# Designing a nanobody against a divalent cation tolerance protein

The target is the periplasmic divalent cation tolerance protein from Stakelama.

Target sequence: MSDTMMLVHTTFPDAATAKAVARELVEARFAACANVMAPCQSIYHWQDGIAEDPEVPVLFKTAIPLTDRLCARLTALHPYDVPVIEHWIAHAAPPAIAWVHASTGA

Starting nanobody (VHH), numbered sequentially along the chain: QVQLQESGGGLVQAGGSLRLSCAASGSSIRRYYMGWYRQAPGKQRELVAHSNIVGATYYADSVKGRFTISRDNAKNTVYLQMNSLKPEDTAVYYCNAKRLLRGNHYYDYWGQGTQVTVSS

Backbone model:
């Protein structure tokens, strides 16, 4: 069994939206898990200045073959016009990898 | 590019009820935060209620328990059920749609408003 999974990350404008989208994606088995995190302060370029506002980060854990499907569904559900959705490969112990595959049916 | 048209306003006695409707056209309301605002003469426009894209709702303290926002995505329409109306609820009520870009940055769209008058 491979020792890799996919981590997918994005931020939401508020906790209610973050929780609802995370729940839908886990229930539909696009991800094994979603960590809805404490709010962060996002600092970023916007037009001719620097903007700051709170956002709620969510980290999804899924099987490698589901990456594109999860990102596509997450984009469709995301409240932002052009959300930033990042992903990267992570290594984990065999029982965790097995759990991710069992939870997603991958 | 969403266009909003309110209806259902009018004159009502204190303690009565009204249901406001906001029909949207030009775009689906599915991806919009929908809200109701009101403005009494000489006062600033204030948020009354809103519904985010996942159905979470917010109400101003002055209307909590008396007003209910709802949306019907199939009819592309948002409602404000107003119960137990008071003279201080007298205002022009505006439907609002917000399309988020990122964070607190959004495009705002407004209807033309509908008058609600509550007599004592």
């Amino acid at each position: 069994m491979s020792d890799t999974m996919m981590l997918v990350h994005t931020t939401f404008p508020d906790a209610a939206t973050a929780k609802a989208v995370a729940r839908e994606l886990v229930e539909a088995r696009f991800a094994a898990c979603a960590n809805v995190m404490a709010p962060c302060q996002s600092i970023y370029h916007w037009q001719d200045g620097i903007a700051e506002d709170p956002e709620v980060p969510v980290l999804f854990k899924t099987a490698i073959p589901l990456t594109d499907r999860l990102c596509a569904r997450l984009t469709a559900l995301h409240p932002y016009d052009v959300p930033v959705i990042e992903h990267w490969i992570a290594h984990a112990a065999p029982p965790a990898i097995a759990w991710v595959h069992a939870s997603t049916g991958a | 590019q969403v266009q909003l048209q309110e209806s259902g306003g009018g004159l009502v006695q204190a303690g009565g009820s009204l249901r406001l409707s906001c029909a949207a056209s030009g775009s689906s309301i599915r991806r919009y935060y929908m809200g109701w605002y009101r403005q009494a003469p000489g006062k600033q426009r204030e948020l009354v209620a809103h519904s985010n894209i996942v159905g979470a709702t917010y109400y101003a303290d002055s209307v909590k328990g008396r007003f209910t926002i709802s949306r019907d995505n199939a009819k592309n329409t948002v409602y404000l059920q107003m119960n137990s109306l008071k003279p201080e609820d007298t205002a022009v009520y505006y439907c609002n749609a917000k399309r988020l870009l990122r964070g607190n940055h959004y495009y705002d769209y407004w209807g033309q408003g509908t008058q609600v008058t509550v007599s004592s």

All structures and outcomes here are computed predictions, untested by experiment.

## CDR2 and the CDR3 tip

Is binding lost when the starting nanobody takes p.Asn52Lys, p.Leu100Ile and p.His105Phe? Yes, predicted binding declines, so the starting design remains the baseline. Binder Leu100 rests against target Pro13, Pro79 and Tyr80, binder His105 hydrogen-bonds to target Tyr44 and Trp46, and binder Asn52 only grazes the surface. Phenylalanine cannot make histidine's hydrogen bonds, which may matter, but the variant has no reliable pose to confirm this.

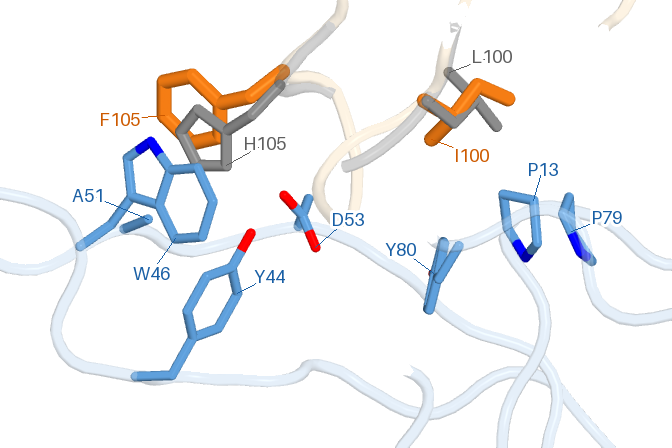
Binder changes p.His105Phe and p.Leu100Ile near target Pro13, Tyr44, Trp46 and Tyr80, with old side chains grey, new ones orange and target residues blue. Here and below, any dashes link polar atoms that lie close in one sampled model; the text goes by what most predictions agree on, which may be fewer bonds.

Is complex formation favoured or disfavoured by p.Ala56Val, p.Arg102Tyr and p.Gly103Ser? It is predicted to be favoured, and this variant becomes the baseline. Binder Val56 settles against target Ala16, which alanine hardly reached. Binder Tyr102 keeps arginine's contacts with target Tyr44, Trp46 and Tyr80, and replaces the salt bridge to target Glu55 with a hydrogen bond. A ring with a polar tip plausibly suits this aromatic patch and its acidic edge. Binder Ser103 gains a hydrogen bond to target Asp53, while binder Asn104 and Tyr33 lose theirs to target Asp53 and Asp14, respectively.

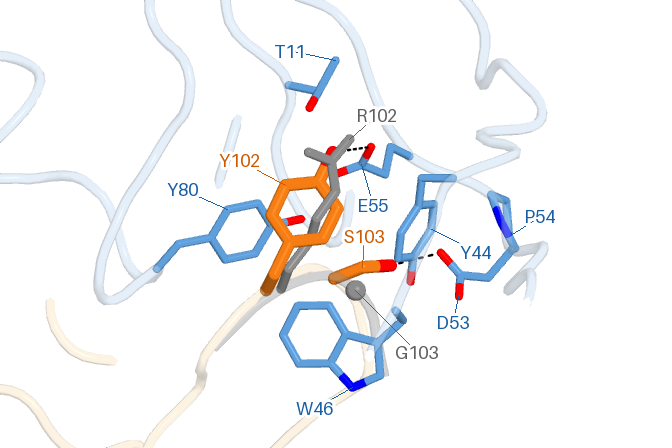
Binder changes p.Arg102Tyr and p.Gly103Ser beside target Tyr44, Trp46, Asp53, Glu55 and Tyr80.

What do p.Val56Ala, p.Tyr102Asn and p.Ser103Asp mean for binding? Predicted binding is greatly reduced, and the baseline stays. No dependable pose emerges. The smaller side chains at binder positions 56 and 102 probably give up packing, and binder Asp103 would put a negative charge where serine bonded to target Asp53, itself negative.

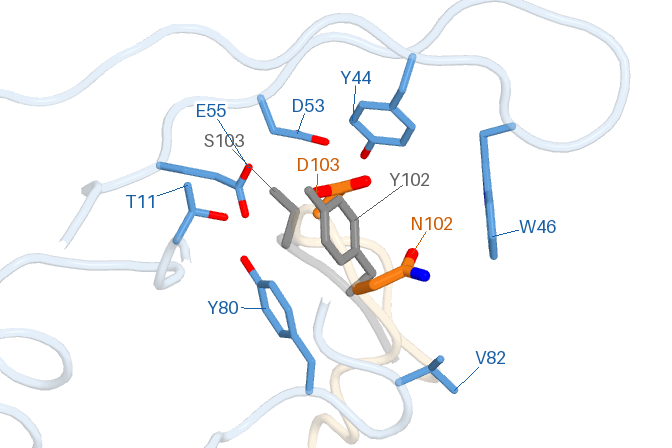
Binder changes p.Ser103Asp and p.Tyr102Asn with target Tyr44, Asp53, Glu55 and Tyr80.

Do p.Ile53Leu, p.Tyr102Ser and p.Ser103Trp undermine what the baseline does well? Yes, modelled binding weakens, and the variant is dropped. In the baseline, binder Ile53 touches target Pro79, but the new contacts are uncertain. Serine at binder position 102 may leave the aromatic patch uncovered, while tryptophan may crowd the loop next to it.

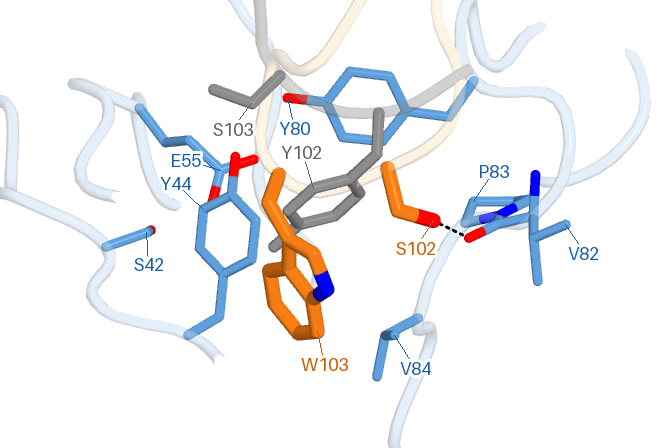
Binder changes p.Ser103Trp and p.Tyr102Ser near target Ser42, Tyr44, Glu55 and Tyr80.

If p.Leu101Gly and p.Tyr102Arg were the only differences from the baseline, would binding remain the same? No, it is expected to fall sharply, and neither is kept. Binder Leu101 lies against target Trp46 and Asp81 and pairs its backbone with that of Asp81. The variant cannot be placed reliably, although the starting design could with arginine at 102. That casts suspicion on glycine, which removes packing and loosens the loop, without isolating it.

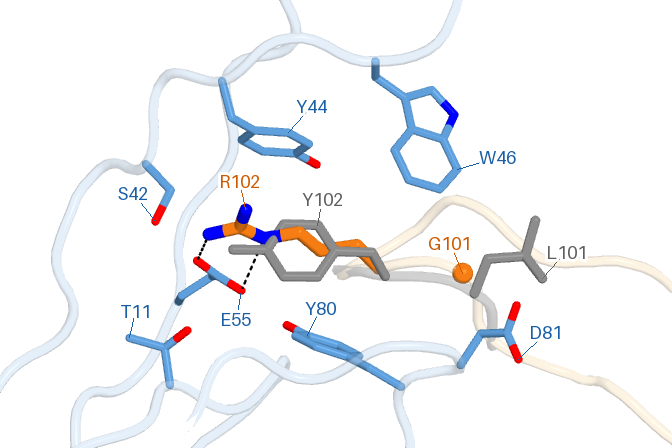
Binder changes p.Tyr102Arg and p.Leu101Gly beside target Tyr44, Trp46, Glu55 and Asp81.

Are p.Leu101Phe and p.Tyr102Phe favourable changes for binding? No, the prediction is unfavourable, and the baseline holds. Binder Phe102 lacks the hydroxyl that lets tyrosine bond to target Glu55, and a rigid ring at binder position 101 may fit target Trp46 less well than leucine. Without a trustworthy pose, both explanations are inferences.

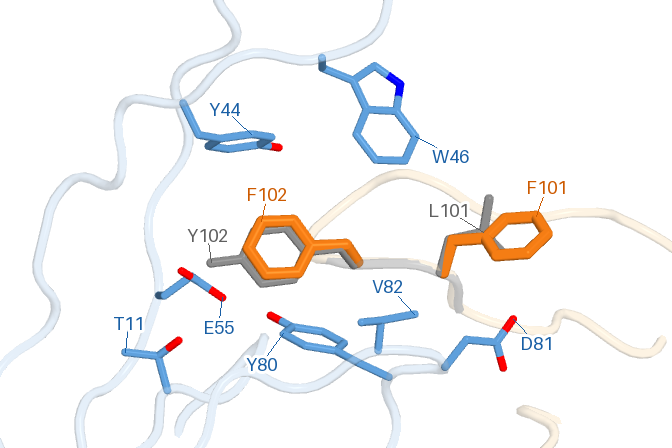
Binder changes p.Tyr102Phe and p.Leu101Phe with target Trp46, Glu55, Tyr80 and Asp81.

## The loop flanks and the aromatic patch

Is binding lost with p.Arg30Lys and p.Lys98Arg? No, predicted binding improves, and both changes enter the baseline. Each keeps a positive charge, and neither binder position touches the target steadily before or after. The contacts do not explain this gain.

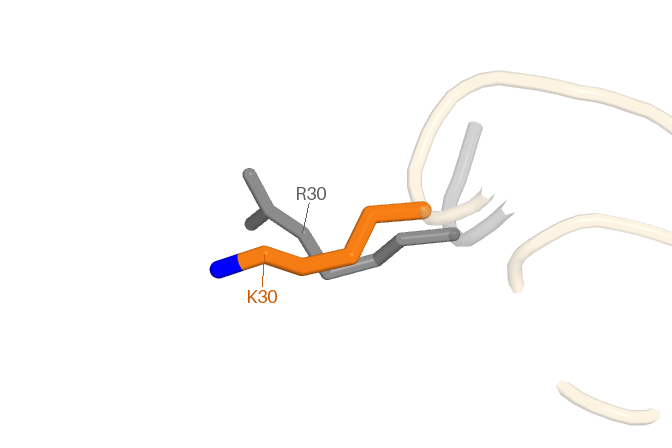
Binder change p.Arg30Lys, with no target residue near enough to be drawn.

Do p.Leu101Gln, p.Tyr102Arg and p.His105Asn favour or disfavour the complex? They strongly disfavour it in the prediction and are discarded. Binder Leu101, Tyr102 and His105 all lean on target Trp46, and the latter two also meet target Tyr44. The variant's placement is unresolved, but polar, non-aromatic replacements probably cover these rings poorly.

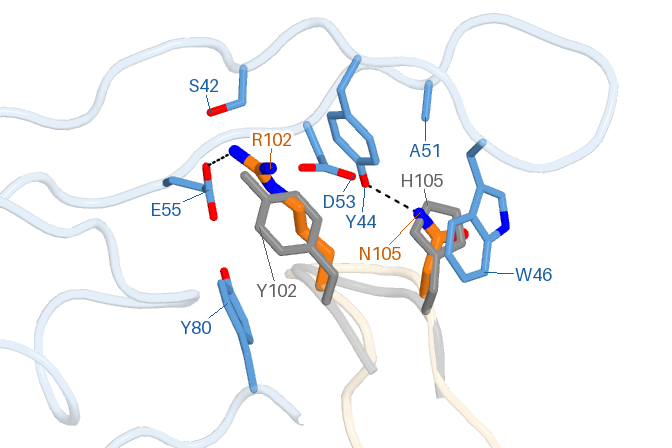
Binder changes p.Tyr102Arg and p.His105Asn near target Tyr44, Trp46, Glu55 and Tyr80.

## Around target Pro79 and the acidic residues

What is the consequence of p.Tyr33Ile, p.Ile53Leu and p.Ser103Gly? Predicted binding is greatly enhanced, making this variant the baseline. Where binder Ile53 touched only target Pro79, Leu53 also reaches target Leu77 and His78, perhaps because leucine branches farther from the backbone. Binder position 33 gives up its contact with target Pro79. Binder Gly103 loses serine's bond to target Asp53 but keeps its own backbone bond to target Tyr80. The broader packing is an appealing explanation, yet Leu53 also appeared in an earlier, weaker variant, and no change can take sole credit.

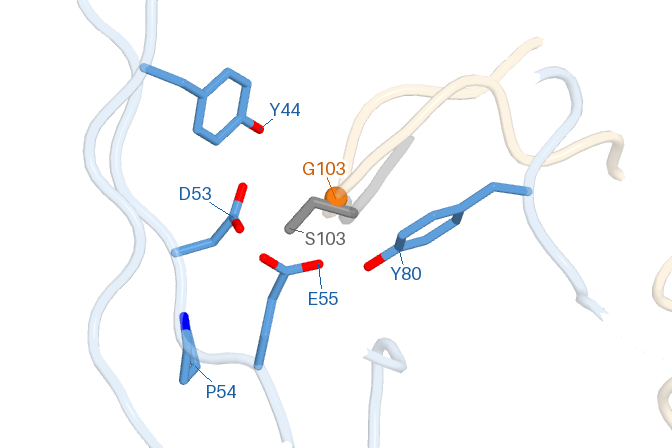
Binder change p.Ser103Gly beside target Tyr44, Asp53, Glu55 and Tyr80.

Do p.Leu53Phe, p.Leu101Gln and p.Gly103Arg undermine the baseline's strengths? Yes, computed binding drops steeply, so none is carried forward. Binder Phe53 meets the same residues as leucine, and binder Arg103 gains a salt bridge to target Glu55. However, binder Gln101 no longer packs against target Asp81. Binder Arg31 and Tyr102 also lose hydrogen bonds to target Ala76 and Glu55, respectively, and binder Leu100 leaves target Pro13. The new salt bridge apparently cannot offset these scattered losses.

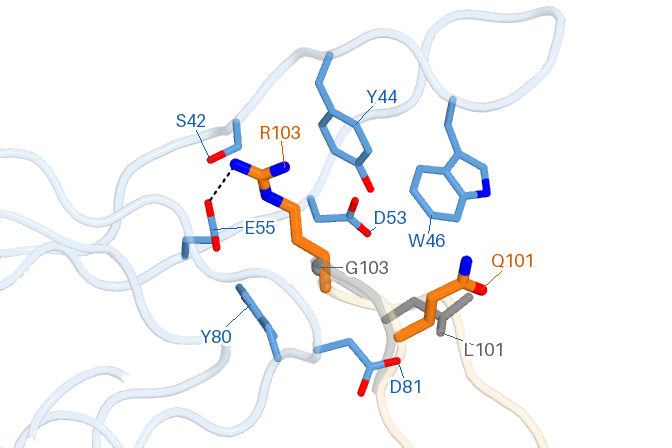
Binder changes p.Gly103Arg and p.Leu101Gln with target Trp46, Asp53, Glu55 and Asp81.

Would binding stay the same with only p.Arg99Met, p.Asn104Ser and p.Tyr107Asn? No, a large decrease is predicted, and the baseline stands. Binder Met99 still touches target Asp81 but cannot form arginine's salt bridge. Binder Ser104 adds a hydrogen bond to target Asp53, and binder position 107 has no lasting contact either way. Meanwhile, binder Arg31 loses its hydrogen bonds to the target backbone at Ala76, His78 and Tyr80. The losses at positions 99 and 31 are the likeliest causes.

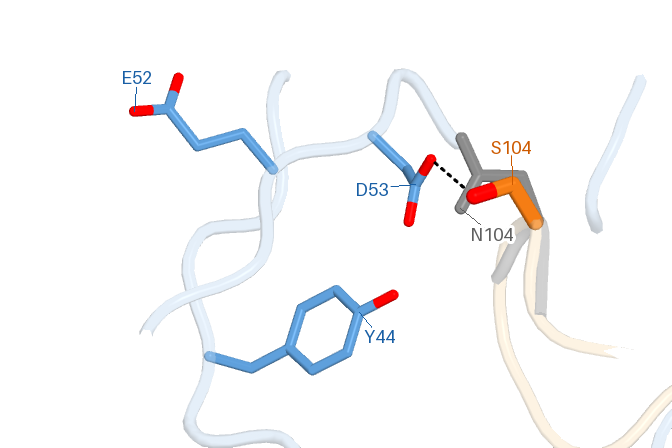
Binder change p.Asn104Ser near target Tyr44, Glu52 and Asp53.

Is the pairing of p.Gly103Asn and p.His105Ile good for binding? No, it is modelled as unfavourable and set aside. Binder Asn103 bonds to target Asp53, but the backbone bond to target Tyr80 disappears. Binder Ile105 still touches target Tyr44 and Trp46, without hydrogen-bonding to them, and binder Tyr102 slips off Trp46. New links from binder Arg31 to target Asp81 and from binder Leu101 to target Val82 seem insufficient to compensate.

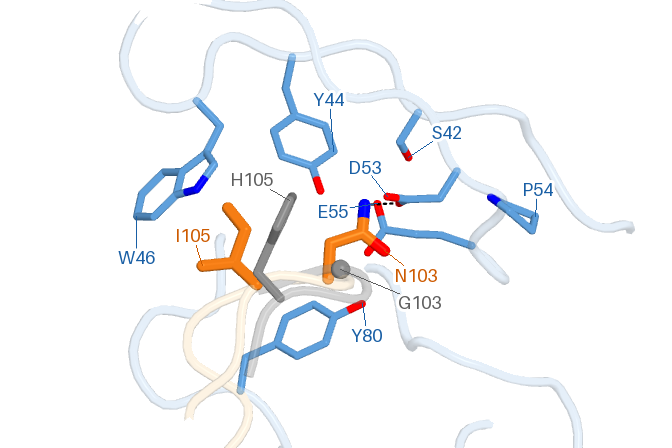
Binder changes p.Gly103Asn and p.His105Ile beside target Tyr44, Trp46, Asp53 and Tyr80.

Does binding suffer with p.Leu53Ile, p.Leu100Pro and p.Gly103Tyr? Yes, it is predicted to decline severely, leaving the baseline in place. No convincing pose is found. Binder Leu100 normally pairs its backbone with that of target Asp81, and proline, with its constrained ring and missing amide hydrogen, could disrupt this. Tyrosine may also be too bulky for binder position 103, and Ile53 may surrender leucine's reach.

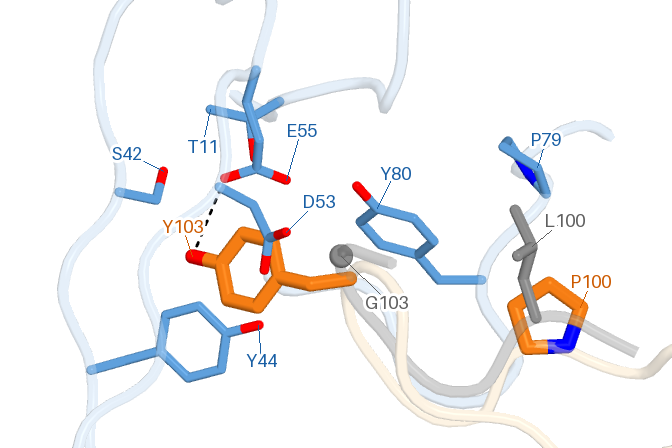
Binder changes p.Gly103Tyr and p.Leu100Pro with target Tyr44, Glu55, Pro79 and Tyr80.

## The target helices and neighbouring surfaces

Is complex formation helped or hindered by p.Val54His and p.His105Ile? The prediction has it hindered, and neither change is adopted. Binder His54 keeps valine's contacts with target Val21 and Leu77 and adds a hydrogen bond to the latter's backbone, but binder Leu53 loses touch with that residue. Binder Ile105 again lacks histidine's hydrogen bonds, and binder Tyr102 again leaves target Trp46. The repetition suggests that histidine matters at 105, although it is never changed alone.

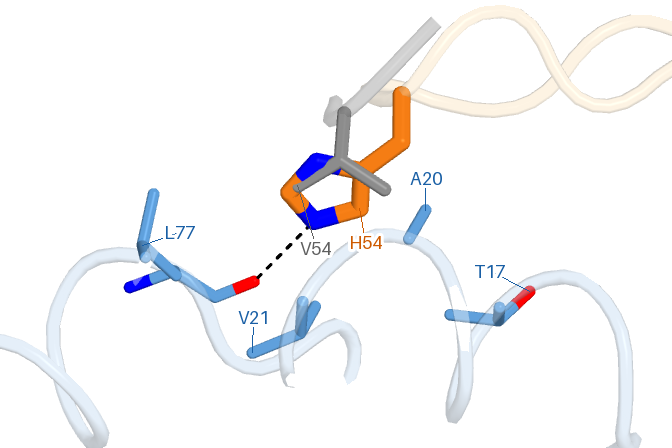
Binder change p.Val54His near target Thr17, Ala20, Val21 and Leu77.

How does binding respond to p.Arg31Ser, p.Gly103Asp and p.Tyr107Asp? It is expected to be much weaker, so the baseline is retained. The variant's pose is uncertain, but serine looks too short to reproduce the bonds from binder Arg31 to the target backbone at Ala76, His78 and Tyr80. The added negative charge, especially at binder position 103, may also be repelled by target Asp53 and Glu55.

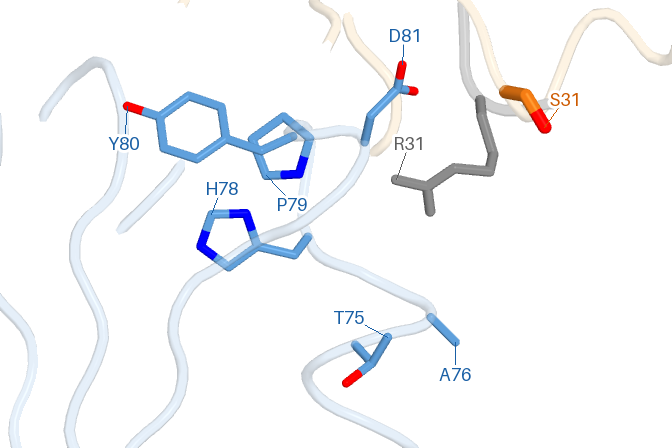
Binder change p.Arg31Ser, with the variant laid onto the baseline's pose, beside target Ala76, His78 and Tyr80.

Do p.Leu53Trp and p.Arg99Asn erode what the baseline achieves? Yes, predicted binding is far poorer, and both are left behind. Binder Trp53 keeps target Pro79 but trades target Leu77 and His78 for Pro13 and Thr17. Nearby, binder Val54 shifts from target Val21 to Ala20, and binder Asn52 and Arg31 lose bonds to target Thr17 and Ala76, respectively. Binder Asn99 only brushes target Asp81, with no salt bridge. Excess bulk and lost charge may both contribute.

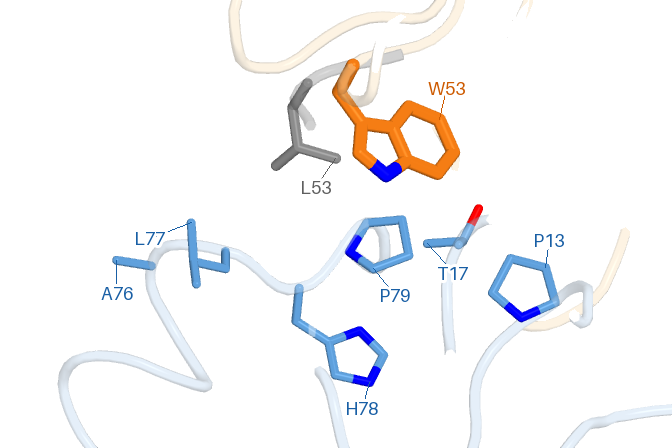
Binder change p.Leu53Trp with target Pro13, Thr17, Leu77, His78 and Pro79.

With p.Val56Thr, p.Tyr102Met and p.Asn104Met as the only differences, would binding hold steady? No, it is computed to fall a long way, and the baseline is unchanged. With no reliable pose, only the old contacts offer clues. Threonine brings polarity against target Ala16, binder Met102 lacks the ring and hydroxyl that met the aromatic patch and target Glu55, and binder Met104 puts a nonpolar group beside target Asp53.

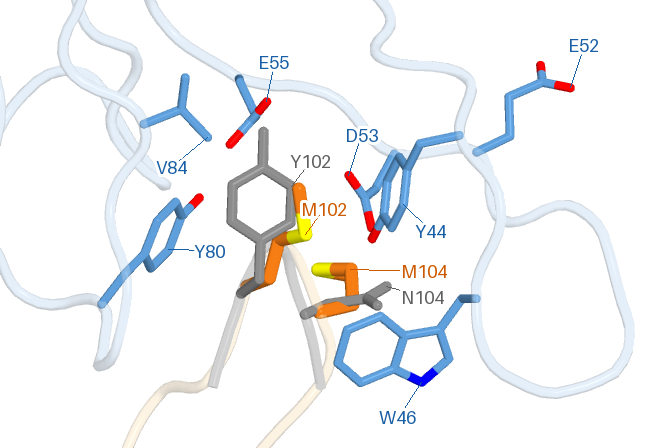
Binder changes p.Tyr102Met and p.Asn104Met near target Tyr44, Trp46, Asp53 and Glu55.

## The whole interface

The best design carries p.Arg30Lys, p.Tyr33Ile, p.Ile53Leu, p.Ala56Val, p.Lys98Arg and p.Arg102Tyr, with position 103 back at its original glycine. It is predicted to bind far better than the starting nanobody, through a confidently modelled interface.

Final sequence: QVQLQESGGGLVQAGGSLRLSCAASGSSIKRYIMGWYRQAPGKQRELVAHSNLVGVTYYADSVKGRFTISRDNAKNTVYLQMNSLKPEDTAVYYCNARRLLYGNHYYDYWGQGTQVTVSS

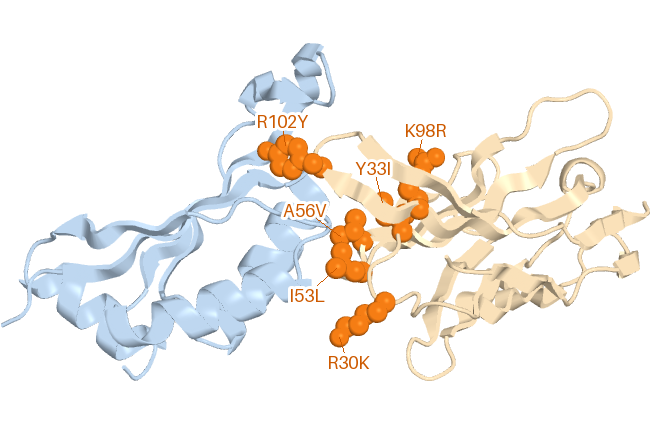
The final complex, with the target pale blue, the binder pale orange and side chains that differ from the start shown as orange spheres.

The predictions favour a binder whose CDR3 covers target Tyr44, Trp46 and Tyr80 while satisfying the acidic residues around them. In the binder, this means leucines at 100 and 101 for packing and backbone pairing with target Asp81, and rings that can hydrogen-bond at 102 and 105, namely tyrosine and histidine. Between them sit a small residue at 103, glycine in the best design, and polar Asn104. Binder Arg99 supplies a positive charge for target Asp81, and binder Arg31 reaches the target backbone at Ala76, His78 and Tyr80.

In CDR2, the predictions favour modest aliphatic side chains: binder Leu53 along target Leu77 to Pro79, binder Val54 against target Val21 and Leu77, and binder Val56 on target Ala16. Binder Asn52 adds a hydrogen bond to target Thr17.

Because every variant combines changes, the cautions are inferences too. The predictions argue against aromatic bulk at binder position 53, large or acidic residues at 103, and replacing Arg31, Arg99, Leu100, Leu101, Tyr102 or His105, even in a variant that gains new contacts elsewhere.